The target is regulatory protein RecX from Flavobacteriia.

Target sequence: MKDVFTIKEAIQKIEHYCAYQERCHQEVEQKLRNMKMDSDEIDHIIAHLINENFLNEERFACSFARGKHRIKHWGKIRITNELKFRGINQTLINIALKEISQEEYYSTFDTLANRNWESIMEKNALKKRKKFCDFMLRRGFESNLIYDKVCELENNNTK

Starting binder: SPSEEQDAADEALLESLLKNDPAFADFARRFARKAAGQMSPVQIYIQLFVLAKLYAKGVDLSKYLEGEDD

Here is the predicted structure of the unmutated complex.
């Protein structure tokens, strides 16, 4: 059975929800719907959260980009697509991607690529290449980076 | 794309309200002044997309300016 919340109780809970972790508008709206708030109540609560700076999608997008890249080693294509899915404005996505320096991005890419390449137990060269490219594409790295890296790795067969 | 169309529609609504609705324009100026120490100019502008939509739906935003001067 779901809890029934007064609007004051819902505001208190949603403020803690936002304070615990940066949130996008979509997930706050969904949380409020799960608390059985109606459309008018959600609208008023969202206005309150914006006014008090509990909701800030630039902070969310920047935190998301940093966390996904540093911890999950996502490339920028996947970070962009996931932020778009969450309804984040493209200008904020561009700002968030700048949180990842060029040096940091290439270092993470190189480390992940080298590790994955060495871990593939495939004797067939074409199958190994495909497994590597599929992995790196799934992580959201740019195809030109991946293809250039394959060339490097195949030419540098000894480490 | 649907996301880019929505962003353009949100911006058009905000710009229309800023131009044509003095009460909203006053709110937006006061919100931006209050927020300037807390969030970037870009974030302020994009937050105004959401506030413009709420205003257009009839949400009373005047209570969020209590204590602000003009």
């Amino acid at each position: 059975m779901k809890d029934v919340f007064t609007i004051k109780e819902a505001i208190q809970k949603i403020e803690h929800y936002c304070a615990y972790q940066e949130r996008c508008h979509q997930e706050v709206e969904q949380k409020l719907r799960n608390m059985k708030m109606d459309s008018d109540e959600i609208d008023h609560i969202i206005a309150h959260l914006i006014n008090e700076n509990f909701l800030n999608e630039e902070r969310f997008a920047c935190s998301f980009a940093r966390g996904k890249h540093r911890i999950k080693h996502w490339g920028k294509i996947r970070i962009t697509n996931e932020l778009k899915f969450r309804g984040i404005n493209q200008t904020l996505i561009n700002i968030a991607l700048k949180e990842i320096s060029q040096e940091e991005y290439y270092s993470t890419f190189d480390t992940l690529a080298n590790r994955n390449w060495e871990s593939i137990m495939e004797k067939n060269a074409l199958k190994k290449r495909k497994k590597f490219c599929d992995f790196m594409l799934r992580r959201g790295f740019e195809s030109n980076l991946i293809y250039d890296k394959v060339c490097e790795l195949e030419n540098n067969n000894t480490k | 794309s649907p996301s880019e169309e929505q962003d353009a529609a949100d911006e058009a609504l905000l710009e229309s309200l800023l131009k044509n609705d003095p009460a909203f324009a006053d709110f937006a100026r006061r919100f931006a002044r209050k927020a300037a120490g807390q969030m970037s100019p870009v974030q302020i502008y994009i937050q105004l997309f959401v506030l413009a939509k709420l205003y257009a739906k009839g949400v009373d935003l005047s209570k969020y300016l209590e204590g602000e001067d003009d």

Nothing here is measured in the laboratory: all structures and effects on binding are computed predictions.

## Mutant 1

Problem: The binder's L54 lies against target D43 and A47, and its K57 forms a salt bridge with that aspartate. What do L54V and K57R do?

Solution: The modelled interaction gets stronger, making this the current lead. V54 touches only target D43, and R57 keeps the bridge. Arginine's broad charged group may suit the carboxylate, though neither replacement is tested alone.

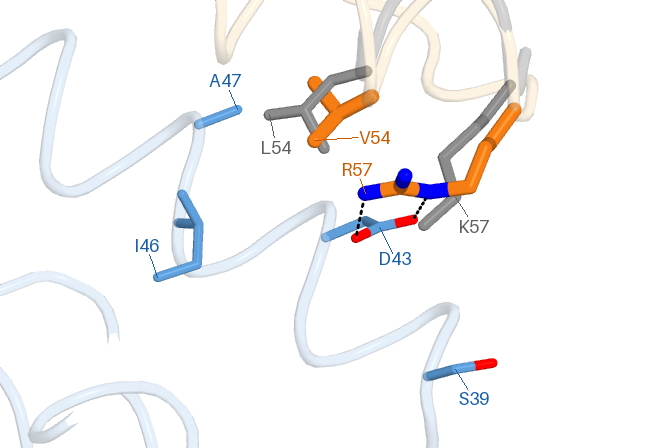
L54V and K57R, with old side chains gray, new ones orange, and target S39, D43, I46 and A47 blue. Dashes in these pictures mark polar contacts in a single prediction; the discussion ignores those that don't recur across predictions.

## Mutant 2

Problem: Binder F31 touches target I50, M39 meets target N53, and I46 rests on target N89 and L92. Binder Q47 contacts target I50 and hydrogen-bonds to the target's L55 backbone. How does F31E, M39H, I46N and Q47I compare?

Solution: It ranks far worse and is dropped. No reliable binding arrangement emerges, perhaps because several nonpolar contact residues turn polar.

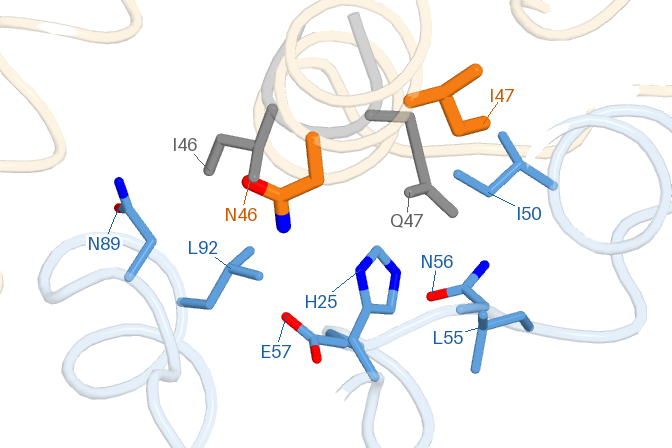
I46N and Q47I overlaid on the earlier pose, near target I50, L55, N89 and L92.

## Mutant 3

Problem: Binder A9 has no lasting contact, while S40 hydrogen-bonds to target E58. Are A9E and S40G favorable?

Solution: The pair is computed to be unfavorable, so the current lead stays. Neither new residue holds a contact, and binder M39 leaves target N53. Losing serine's hydroxyl probably loosens this loop.

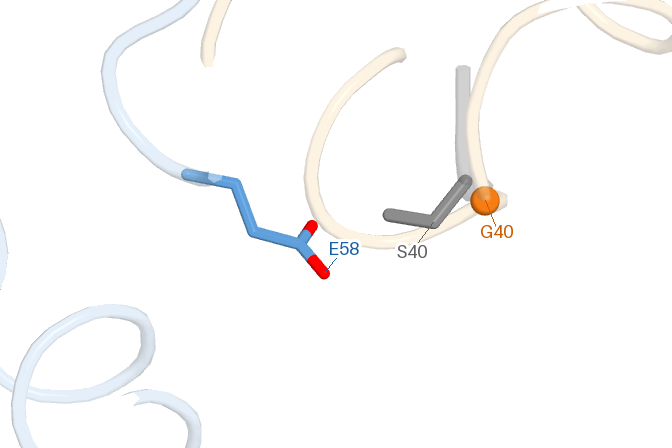
S40G beside target E58.

## Mutant 4

Problem: Binder S40 bonds to target E58, and Q47 engages target I50 and the L55 backbone. What follows from S40G with Q47F?

Solution: The modelled interaction gets much weaker, and neither is kept. F47 meets target A47, I50 and N51, and binder V42 gains target T91 and L92. However, G40 only grazes target E58, and binder D7, K34 and M39 lose their partners. The new packing apparently cannot offset these losses.

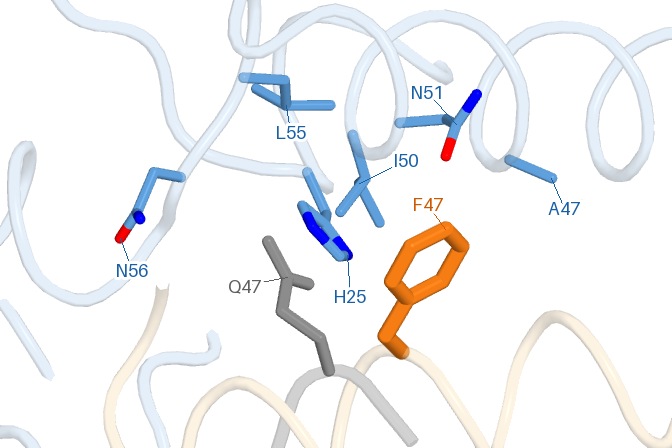
Q47F among target A47, I50, N51 and L55.

## Mutant 5

Problem: Binder K34 and R57 pair with target E52 and D43, respectively. V50 touches target H25 and I50, and L51 touches target A47 and I50. How do K34L, V50I, L51P and R57Q fare?

Solution: They rank far worse, yield no dependable pose and are discarded. Proline likely disrupts the binder's third helix, and the charges for both salt bridges are gone.

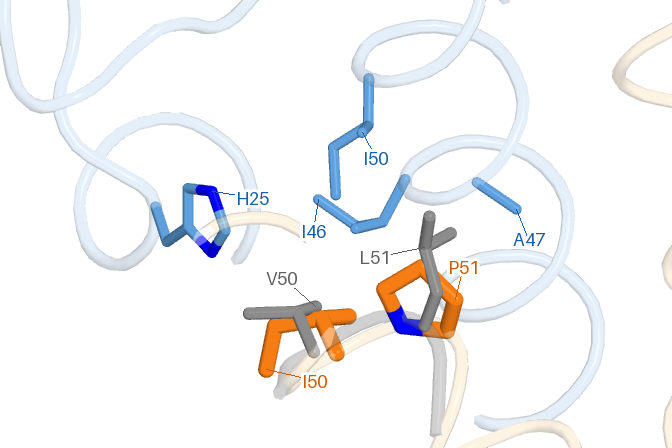
V50I and L51P overlaid on the earlier pose, near target H25, A47 and I50.

## Mutant 6

Problem: Binder K34 pairs with target E52, M39 touches target N53, and V54 and R57 both meet target D43. What happens with K34S, M39H, V54N and R57Y?

Solution: The set is computed to be strongly unfavorable, and the current lead stands. The binder cannot be placed with confidence; removing positive charges opposite acidic residues may contribute.

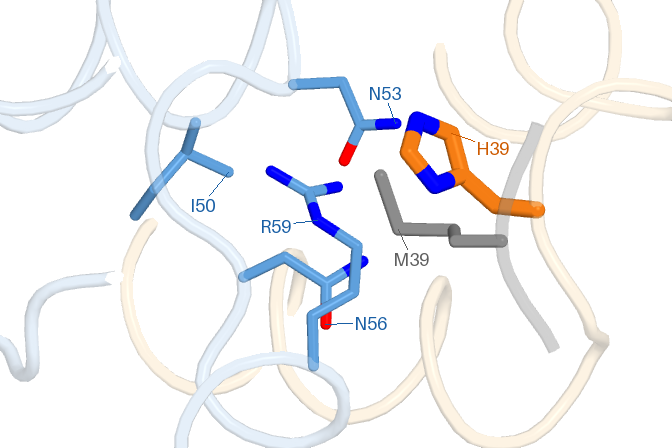
M39H overlaid on the earlier pose, near target I50, N53 and N56.

## Mutant 7

Problem: Binder F31 and Q47 share target I50, and Q47 also bonds to target L55. K34 pairs with target E52, while K63 brushes target H44. Do F31S, K34R, Q47F and K63E help?

Solution: No, the mutant ranks far worse and is set aside. Its placement is uncertain, so contacts cannot identify the cause.

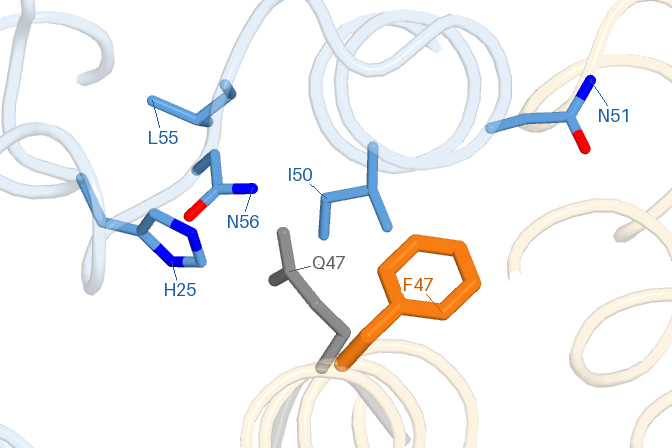
Q47F overlaid on the earlier pose, near target I50, N51 and L55.

## Mutant 8

Problem: Binder Q43 lies against target N56 and E58, bonding to the latter's backbone. Q47 engages target I50 and L55, F49 skims target N89, and R57 pairs with target D43. What do Q43I, Q47F, F49K and R57K produce?

Solution: A much weaker modelled interaction leaves the current lead in place. No trustworthy pose is found. Giving up both glutamines' bonds to the target backbone is one possible reason.

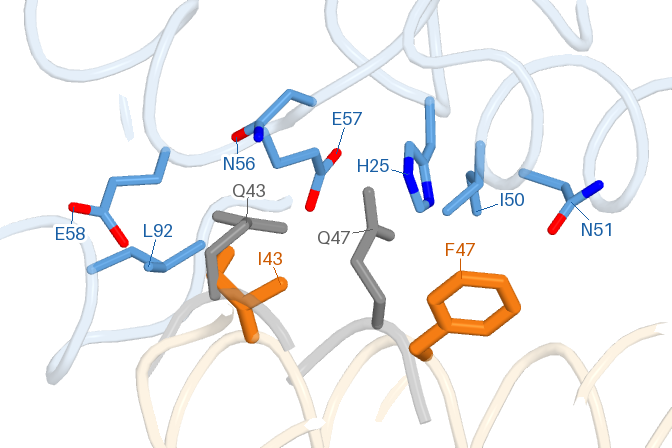
Q47F and Q43I near target I50, N51, N56 and E58.

## Mutant 9

Problem: Binder K34 bridges to target E52, and binder I46 rests on target N89 and L92. Where does K34T with I46T rank?

Solution: It ranks far worse and is not kept. T34 has no stable partner and T46 retains only target L92, although binder D7 gains a bond to the target's Q90 backbone. The lost bridge, the reduced nonpolar surface or both could be responsible.

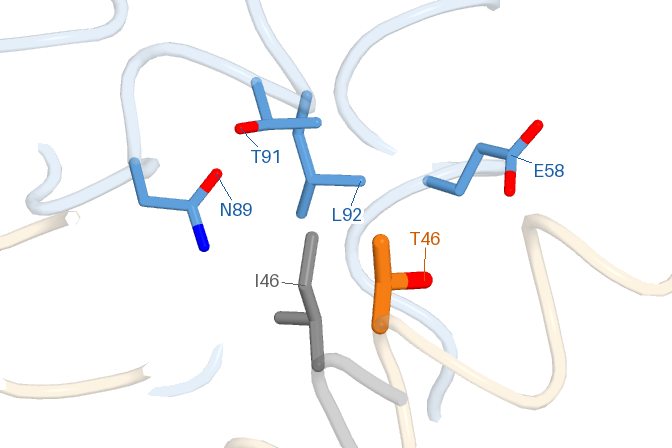
I46T near target N89, T91 and L92.

## Mutant 10

Problem: Binder F31 touches target I50, Q47 engages target I50 and L55, F49 skims target N89, and V54 meets target D43. What is the effect of F31L, Q47F, F49K and V54L?

Solution: The modelled interaction gets much stronger, and this becomes the current lead. In a shifted pose, F47 covers target A47, I50 and N51, and L54 reaches target D43 and H44; L31 and K49 hold no lasting contacts. Binder M39 moves from target N53 to I50, V42 gains target L92, and Q43 adds a bond to the target's E57 backbone. Binder D7 and K34 lose their polar links.

Since Q47F and F49K also occur in losing mutants, the gain probably depends on the combination, with binder S40 and Q43 intact.

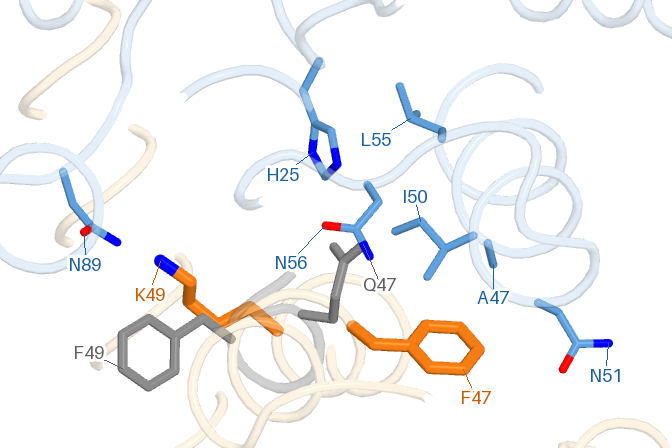
Q47F and F49K with target A47, I50, N51 and N89.

## Mutant 11

Problem: Binder K34 now grazes target N51, and M39 touches target I50. V42 sits against target T91, L92 and I95, and F47 against target A47, I50 and N51. How do K34R, M39L, V42A and F47R perform?

Solution: Computed to be highly unfavorable, they are rejected. The binder adopts a different pose, with R47 bonding to the backbone of target A19 and Y20 and touching Q21 and E22. L39 brushes target S63 and R66, while R34 and A42 lack steady partners. Losing nonpolar anchors likely undoes the earlier fit.

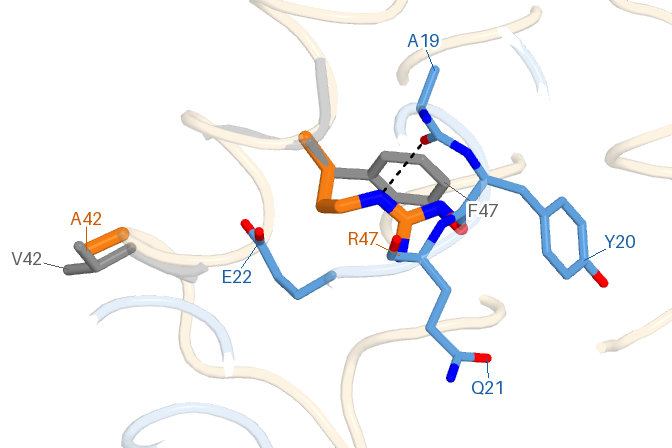
F47R and V42A, with the old binder overlaid on the new pose, and target A19, Y20, Q21 and E22.

## Mutant 12

Problem: Binder I46 touches target L92, and V50 touches target D43, I46 and A47. K53 bridges to target D43, and L54 meets target D43 and H44. What comes of I46V, V50A, K53R and L54R?

Solution: The mutant ranks far worse, so the current lead remains. No convincing complex is predicted. Smaller side chains at binder positions 46 and 50 may leave gaps, and the arginines may crowd the helix face.

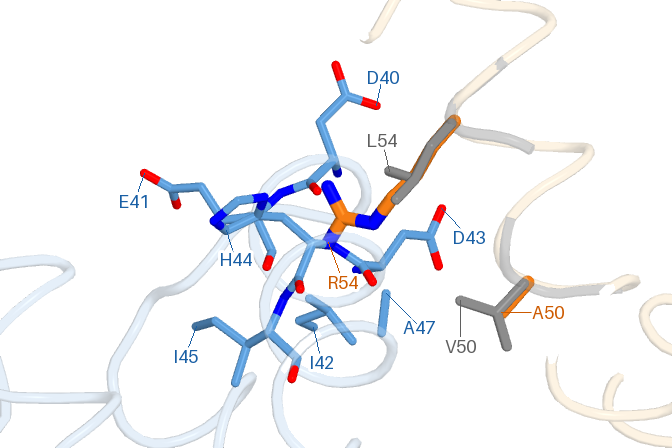
V50A and L54R overlaid on the earlier pose, near target D43, H44 and A47.

## Mutant 13

Problem: Binder S3 lightly contacts target Q26 and G87. Q43 touches target N56 and bonds to the backbone of target E57 and E58. K53 pairs with target D43, and R57 with target D40 and D43. What about S3N, Q43W, K53H and R57Y?

Solution: The modelled interaction weakens sharply, and none is retained. The pose is unresolved. Tryptophan probably cannot reproduce glutamine's bonds, and histidine and tyrosine are poor substitutes for full positive charges.

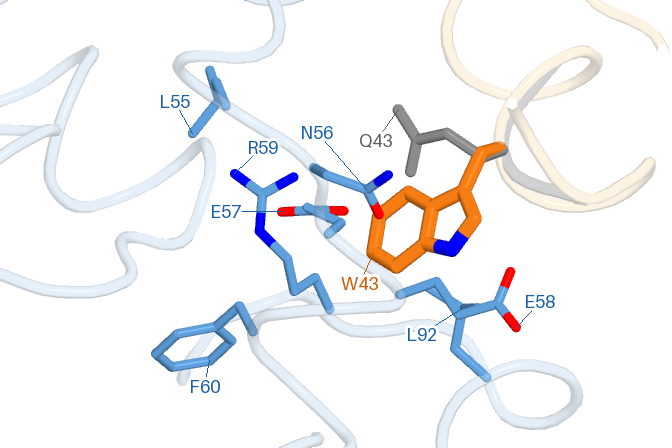
Q43W overlaid on the earlier pose, near target N56, E57 and E58.

## Mutant 14

Problem: Binder V42 and I46 gather around target L92, Q43 bonds to target E57 and E58, and R57 bridges target D40 and D43. How do V42S, Q43R, I46R and R57A rank?

Solution: They rank far worse and are dropped. R43 bonds to target I50, N53 and L55, and R46 to target H25 and E57. Yet S42 only skims target N89 and L92, A57 has no stable contact, and binder M39 and S40 lose theirs. The new polar links seem not to repay those sacrificed.

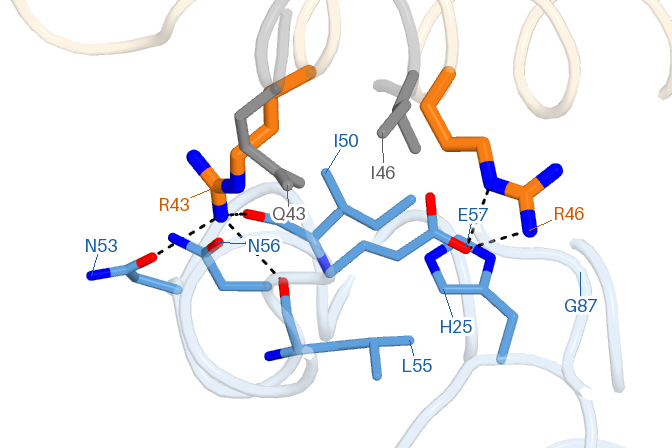
Q43R and I46R among target H25, I50, N53, L55 and E57.

## Mutant 15

Problem: Binder L51 just reaches target A47, while R57 pairs with target D40 and D43. What changes with L51I and R57L?

Solution: The pair is computed to be very unfavorable, and the current lead holds. I51 remains marginal, and L57 touches target D40 without any salt bridge. Lost charge is the likeliest cause, despite a new bond from binder Y64 to the target's H48 backbone.

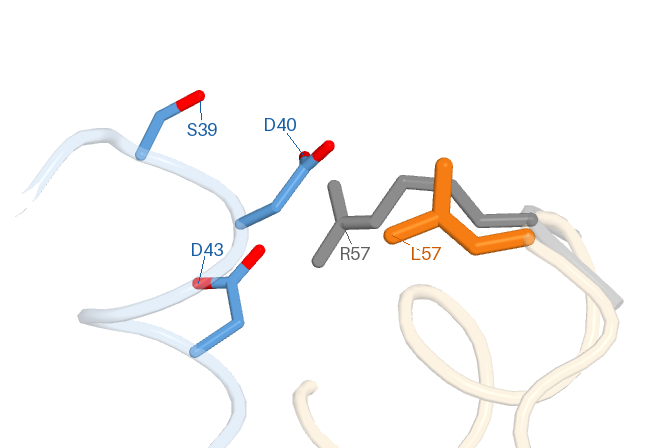
R57L beside target S39, D40 and D43.

## Mutant 16

Problem: Binder I46 rests on target L92, and R57 spans target D40 and D43. Do I46R and R57F strengthen or weaken the modelled interaction?

Solution: It gets much weaker, and neither is adopted. No pose is reliable. Plausibly, charge is unwelcome at the leucine contact and missed at the aspartates.

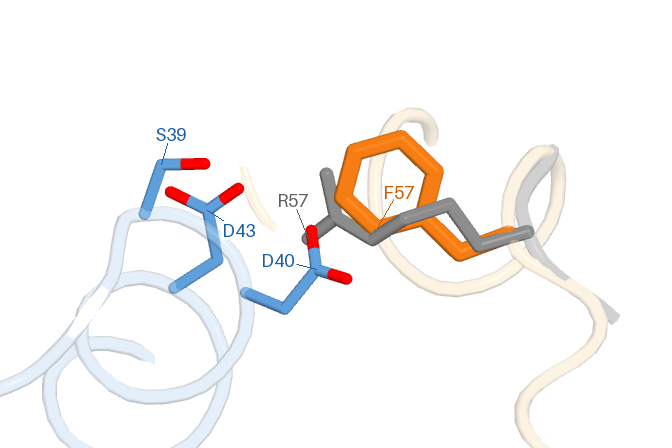
R57F overlaid on the earlier pose, near target S39, D40 and D43.

## What the predictions favor

The best design is mutant 10, which ranks far better than the start. It carries F31L, Q47F, F49K and K57R, with L54 restored.

Final binder: SPSEEQDAADEALLESLLKNDPAFADFARRLARKAAGQMSPVQIYIFLKVLAKLYARGVDLSKYLEGEDD

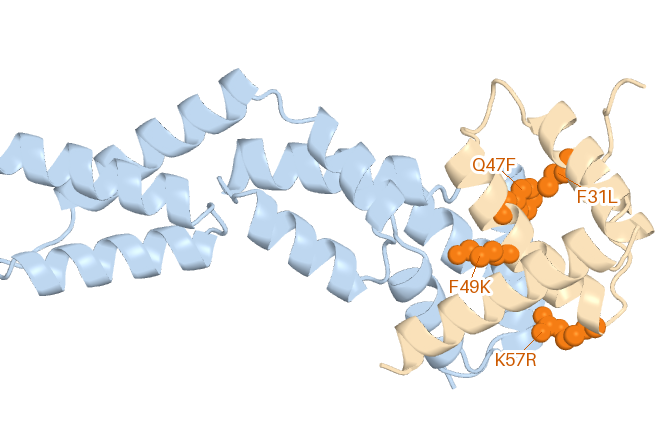
The final complex, with the target pale blue, the binder pale orange and side chains that differ from the start as orange spheres.

The predictions favor an interface carried by the binder's third helix and nearby loops. Nonpolar V42 and I46 cover the region around target L92, M39 and F47 meet target I50, and V50, L54 and Y64 line the target helix from D43 to N51. Phenylalanine at binder position 47 succeeds in only one combination, so its value appears to depend on context.

Among polar residues, they favor serine at binder position 40 for target E58, glutamine at 43 for the target's E57 and E58 backbone, and positive K53 and R57 for the acidic patch at target D40 and D43.

They disfavor mutants that neutralize binder position 57, remove the hydrogen bonds at 40 or 43, shrink or polarize 42 and 46, or put proline in the third helix. These replacements all come in groups, so their individual costs remain inferences.